Scientist: The target is a NUDIX hydrolase from Streptomycetaceae: MGQDQQPALTSPERESTVSTEEDTTPEIIRLTADVVCARDGAVLLIERGWPPHKGRLALPGGHVDPGETSRTAAARELLEETGVHVDPDDLTLIGIYDTPDRDPRGRYVTAAYLVSVPADTTAQAQDDAAAICWKPLHDTGHLAFDHSEIVAAAQGRHNAPF

The starting minibinder is: QLLSPEDEAEMFAESAEVLGLPADRFSSLEEIARYLKDRPAEAEARVAAADDPAAGRRHVRMLEKLLRHGGDPDPQ

This is the structural model for those sequences.
Amino acid sequence: MGQDQQPALTSPERESTVSTEEDTTPEIIRLTADVVCARDGAVLLIERGWPPHKGRLALPGGHVDPGETSRTAAARELLEETGVHVDPDDLTLIGIYDTPDRDPRGRYVTAAYLVSVPADTTAQAQDDAAAICWKPLHDTGHLAFDHSEIVAAAQGRHNAPF
Amino acid sequence: QLLSPEDEAEMFAESAEVLGLPADRFSSLEEIARYLKDRPAEAEARVAAADDPAAGRRHVRMLEKLLRHGGDPDPQ
Repeated sequence: MGQDQQPALTSPERESTVSTEEDTTPEIIRLTADVVCARDGAVLLIERGWPPHKGRLALPGGHVDPGETSRTAAARELLEETGVHVDPDDLTLIGIYDTPDRDPRGRYVTAAYLVSVPADTTAQAQDDAAAICWKPLHDTGHLAFDHSEIVAAAQGRHNAPF
Repeated sequence: QLLSPEDEAEMFAESAEVLGLPADRFSSLEEIARYLKDRPAEAEARVAAADDPAAGRRHVRMLEKLLRHGGDPDPQ
């Protein structure tokens, strides 16, 4: 009748209370690329089909794929979403947008590019874009995420002599 | 995890309805995405049979992006 010995008391190792005050876990950062595609003073926009900001206008763009540069991704996403083809070498970097809460889904950093296209350029909604439109650069309304800030920055570069 | 529970539930219900999938067979949007990724001929057939094939096409593309981008169905 040997009965049951209590198992030895062991500290549970699953809980670490010490590290929660100083977060040392690396943050996952997702890199995207976005394009201000300008035609004759207007910018090409897509209508978002999904949350967040479903139904709001946004710049064409998306994730940078593994092994891909943000410049290549910008040109690829522009083509996939709108049918507009550009040479990636014609893209001009506007800047990096990394405000921590710019995307409600998580930490997103985008590389934003500018390209000018001929006045007769046409575009159509493709891929998962619900619609496309061209809007005057100075009158885009409130765009998804921080894209209004990106368009404003592009206006400064578009007007600069070079 | 990138989607709020409310947003995921809406997208799940819409995808199942548009593509004619039995919603009680799946527990998440990602599960639908994996199911169709393994069955591309079925995905094409369901798009073609949808009441709105263009919407079906957009849902399939969103599901493909969800898998490629770690749960982000449409970064832009």

All effects on binding are estimated from computed structures, and neither has been checked by experiment.

What does H69→Y do in the binder's fourth helix, where the histidine rests against target H63?

Colleague: Computed binding goes up, and this becomes the current lead. The tyrosine still touches target H63, hydrogen bonds to D65 and makes a backbone hydrogen bond with R30. Its longer, hydroxyl-tipped side chain probably reaches an acid that histidine cannot.

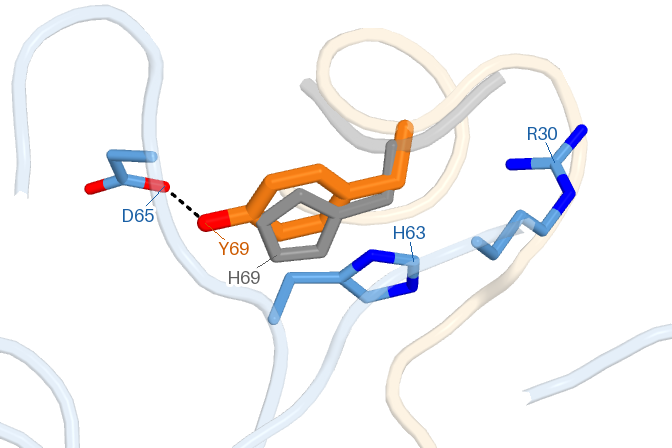
H69→Y beside target R30, H63 and D65, with the old side chain gray, the new one orange and target residues blue. These views use one predicted model apiece and draw its polar contacts as dashes; the description keeps to bonds found in a majority of the models.

Scientist: In the same helix, K65 forms salt bridges with target D127 and D128. How does K65→Q fare?

Colleague: It is a far poorer predicted binder and cannot be placed reliably on the target. Losing a positive charge beside those acids may be more than this particular design can absorb.

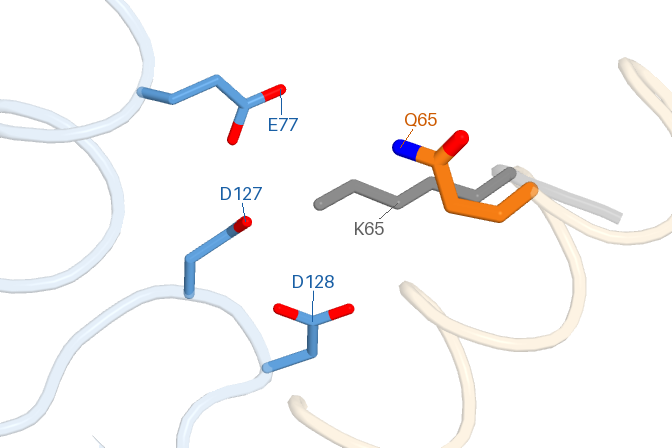
K65→Q overlaid on the earlier design's pose, near target E77, D127 and D128.

Scientist: Binder M62 lies against target W50, and the terminal Q76 against target G61 and E81. What about M62→I/Q76→L?

Colleague: Computed binding drops sharply. I62 still meets target W50 and L76 still meets G61, but the E81 contact goes, as does that between binder P75 and target G62. Leucine may suit this acidic spot poorly, though the trial doesn't separate the mutations.

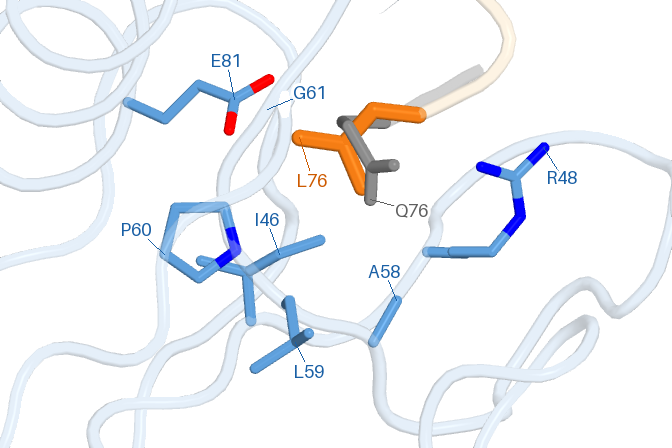
Q76→L among target residues including R48, G61 and E81.

Scientist: In the binder's tail, D72 hydrogen bonds to target H63 and Y108 and pairs with R105, while P75 contacts target R48, G62 and H63. What comes of D72→T/P75→A?

Colleague: It is predicted to bind more tightly and becomes the current lead. T72 hydrogen bonds to target R105. A75 nestles against target T32 and G62, with backbone hydrogen bonds to R48 and H63. Binder P73 now meets target W50, and binder D74 bonds to target H63 and escapes the like charge of D128. The tail seems to settle more comfortably, but neither mutation can be credited alone.

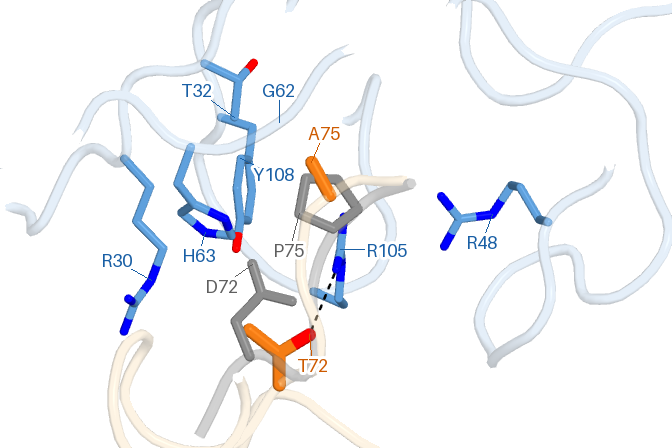
D72→T/P75→A with target T32, R48, G62, H63, R105 and Y108.

Scientist: Binder K65 now pairs with target D127. What does K65→Q do here?

Colleague: The variant is far inferior by the score, with no dependable pose. This design apparently relies on the charge too.

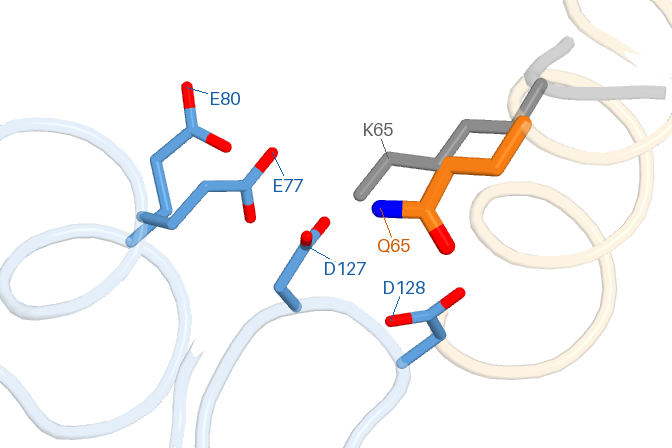
K65→Q superimposed on the earlier design's pose, beside target E77, E80, D127 and D128.

Scientist: And L2→I/R58→W? Binder L2 leans on target R30 and R105, while R58, in the fourth helix, only grazes target W50, D127, D128 and A129.

Colleague: That is predicted to bind much more weakly. The binder sits differently, with I2 at target L31 and S70, and W58 brushing target I94 and R157. Either change in side-chain shape could have upset the original arrangement.

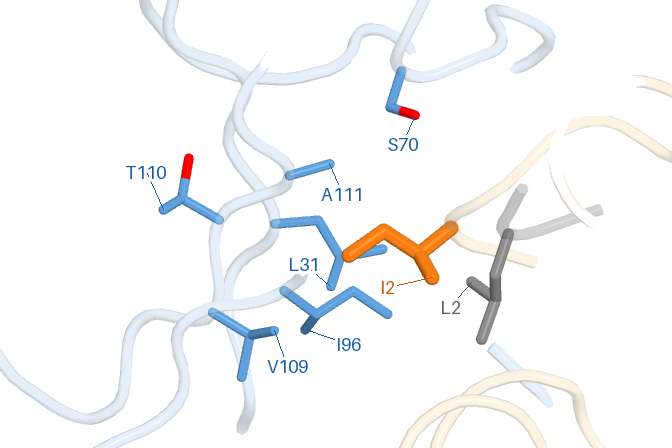
L2→I near target L31 and S70, with the old binder overlaid on the new pose.

Scientist: Binder D51 is in a loop with no lasting target contact. What happens with D51→P?

Colleague: Computed binding is about the same, so the current lead stays. Proline doesn't engage the target either, which likely explains it.

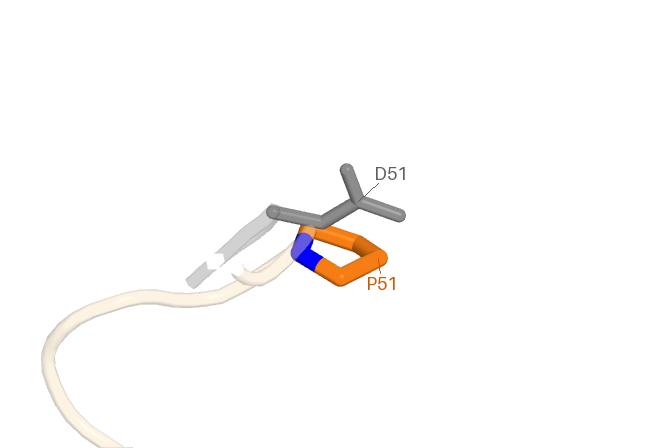
D51→P, with no target residue close enough to draw.

Scientist: Binder Y69 touches target H63 and bonds to D65. What does the reversal, Y69→H, give?

Colleague: A poorer predicted binder, so tyrosine remains. Histidine keeps the contact with target H63 but loses D65, and binder A75 loses its backbone bond to H63. Binder K65 gains contact with target D128, evidently too little to compensate. This supports a role for the hydroxyl.

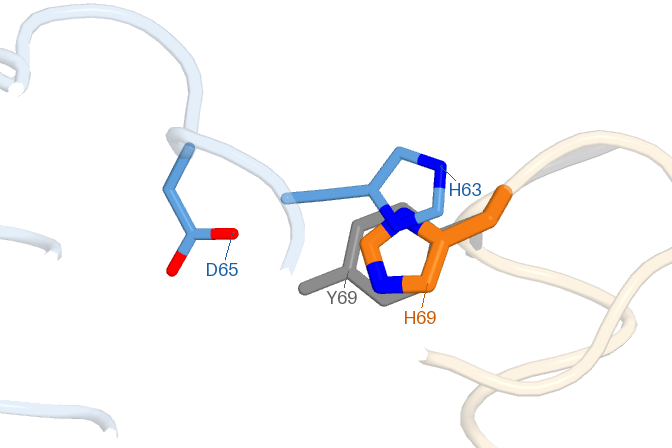
Y69→H next to target H63 and D65.

Scientist: L2→D/Q76→W alters both ends of the binder. L2 sits against target R30 and R105, and Q76 bonds to target D34 while touching G61 and E81. How does it compare?

Colleague: It is far inferior by the score. Neither new residue holds a contact, binder T72 and D74 lose their bonds to target R105, and binder P73 leaves target W50. Aspartate may lack the nonpolar surface to lie along the arginines, or tryptophan may be too bulky for the tail's site.

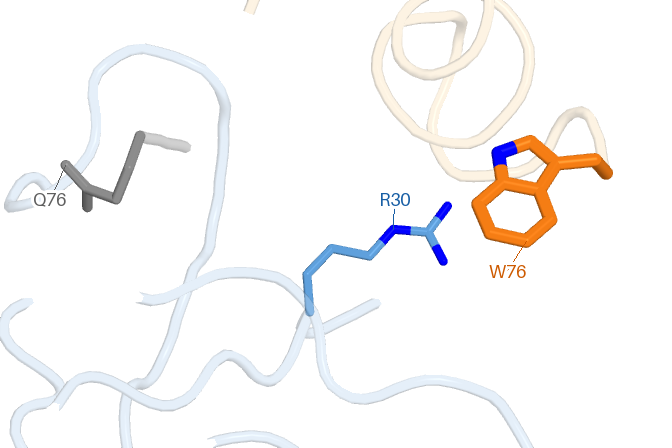
Q76→W with target R30, the old binder superimposed on the new pose.

Scientist: What about L66→F, at a fourth-helix position that makes no consistent target contact?

Colleague: It is a better predicted binder and is carried forward as the current lead. Phenylalanine stays off the target too, but binder L3 gains contact with target R105, while binder M11 loses target W50. The larger ring might adjust the binder's internal packing; the contacts offer no direct explanation.

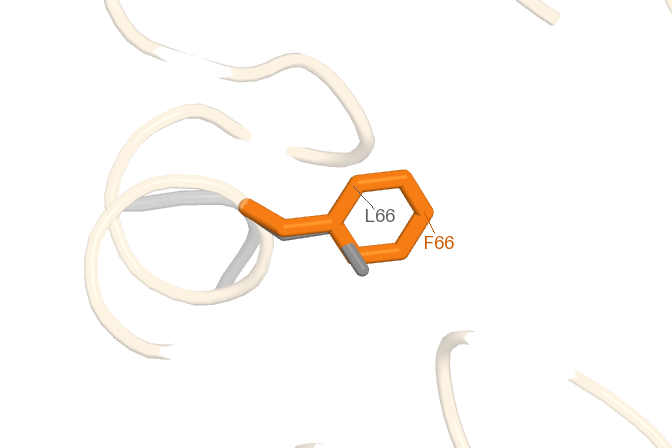
L66→F, with no target residue within drawing range.

Scientist: With F66 present, binder K65 bridges to target D127 and D128. What is the result of K65→Q?

Colleague: Computed binding hardly moves, and the current lead keeps its lysine. Glutamine only skims target D128. The salt bridges thus seem dispensable here, perhaps because F66 helps the rest of the interface hold.

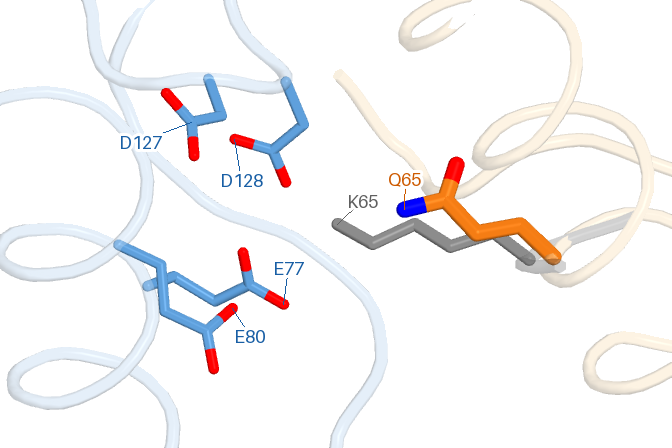
K65→Q alongside target E77, E80, D127 and D128.

Scientist: S15, in the binder's first helix, has no regular partner on the target. How does S15→T do?

Colleague: It is predicted to bind far more weakly, and its placement is uncertain. Target contacts don't account for that. Threonine's branched side chain might strain the helix or crowd its neighbors.

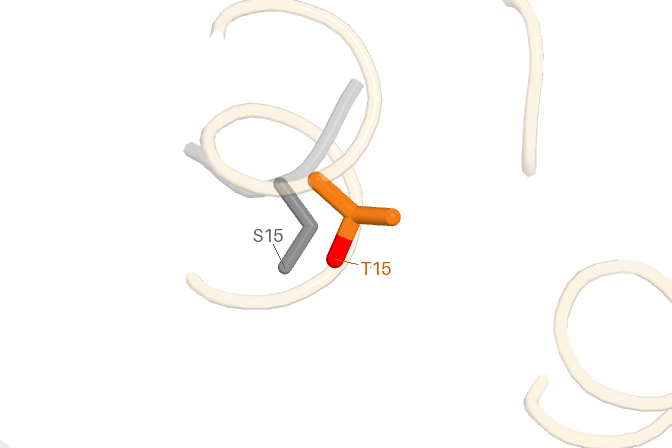
S15→T, with no target residue near enough to show.

Scientist: Binder D51 still lacks a stable target contact. What does D51→P do in this background?

Colleague: It is roughly level by the score and isn't kept. Proline also stays clear of the target, and the loop appears to tolerate it.

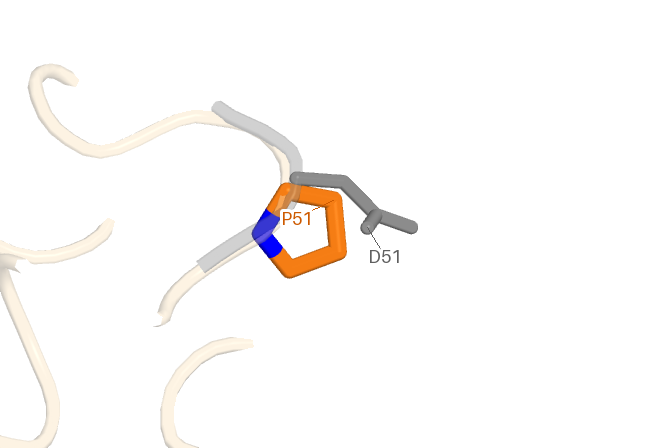
D51→P, without any target residue in drawing range.

Scientist: And D24→E, in another binder loop that doesn't engage the target?

Colleague: It is predicted to bind about as tightly, leaving the current lead in place. Glutamate preserves the charge and finds no partner, so presumably little changes.

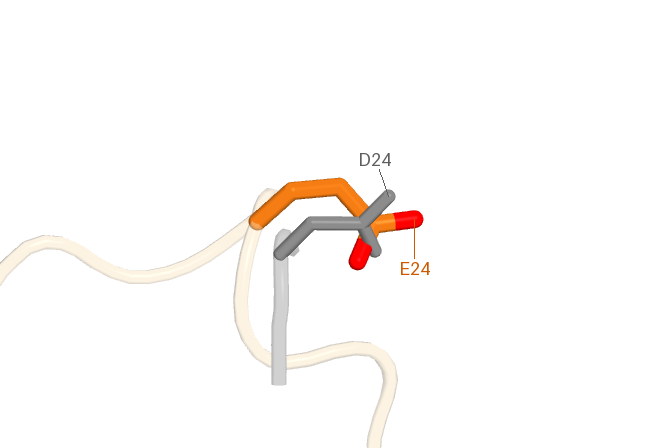
D24→E, with no target residue close enough to appear.

Scientist: Binder H59 rests on target W50, and binder T72 bonds to target R105. What follows from H59→I/T72→W?

Colleague: Computed binding falls a long way. I59 stays on target W50, and W72 lies against target P51, P52 and R105 without the hydrogen bond. Binder L3, M11 and E14 gain contacts around target W50 and P51, but L2 and L3 leave the target's arginines. Tryptophan may displace them, although isoleucine could also contribute.

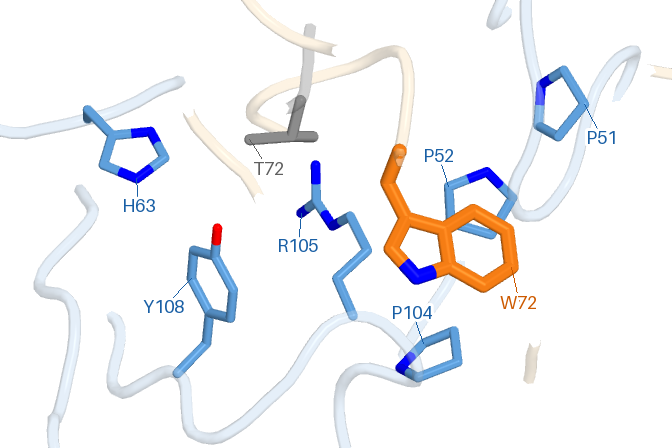
T72→W among target residues including P51, P52 and R105.

Scientist: Binder L3 lies along target R105. What is the effect of L3→A?

Colleague: The variant is a much poorer predicted binder. Alanine holds no target contact, and binder A75 loses target G62 and its backbone bonds to H63 and R105, though binder E10 gains a salt bridge with target K54. The leucine may steady R105 and, through it, the binder's tail.

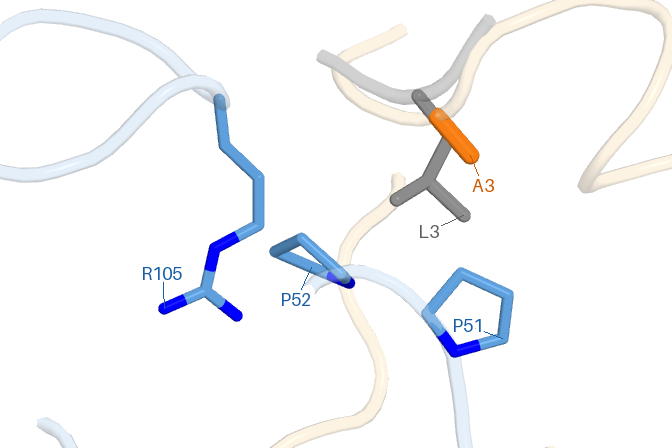
L3→A near target P51, P52 and R105.

Scientist: Which design is best overall?

Colleague: The one carrying L66→F/H69→Y/D72→T/P75→A is a far better predicted binder than the start, with a confidently modeled interface. Its sequence is: QLLSPEDEAEMFAESAEVLGLPADRFSSLEEIARYLKDRPAEAEARVAAADDPAAGRRHVRMLEKFLRYGGTPDAQ

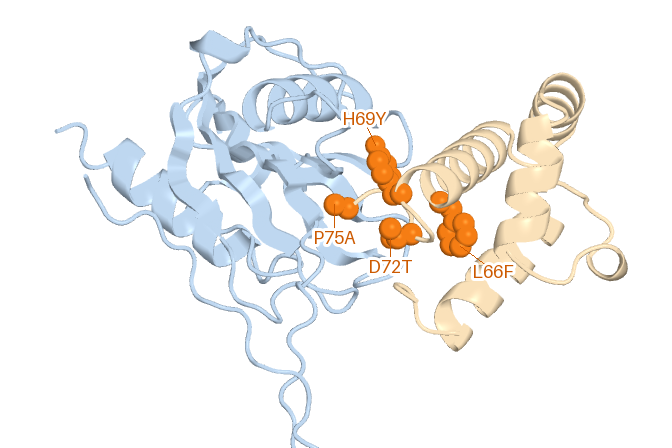
The whole final complex, with the target pale blue, the binder pale orange and side chains that differ from the start as orange spheres.

Scientist: So what does this target want from a binder?

Colleague: The predictions favor leucines at binder positions 2 and 3 against the target's R30 and R105 patch, and tyrosine at 69 spanning target H63 and D65. In the tail, they favor small residues at 72 and 75, tried only together, which bond to target R105, R48 and H63, and a polar Q76 reaching target D34. Phenylalanine at 66 seems to help indirectly.

Binder H59, M62 and P73 cover target W50, binder D7 and M11 meet target P51, and binder E14 pairs with target K54, though no trial isolates these contacts. Positive R61 and K65 face the target's acids around D127, and lysine is the safer choice at 65, since glutamine is tolerated only once F66 is present.

The predictions argue against shortening binder L3, returning to histidine at 69 or placing threonine at 15. With less certainty, because those mutations come in pairs, they also disfavor replacing L2, tryptophan at 72 and large nonpolar side chains at 76.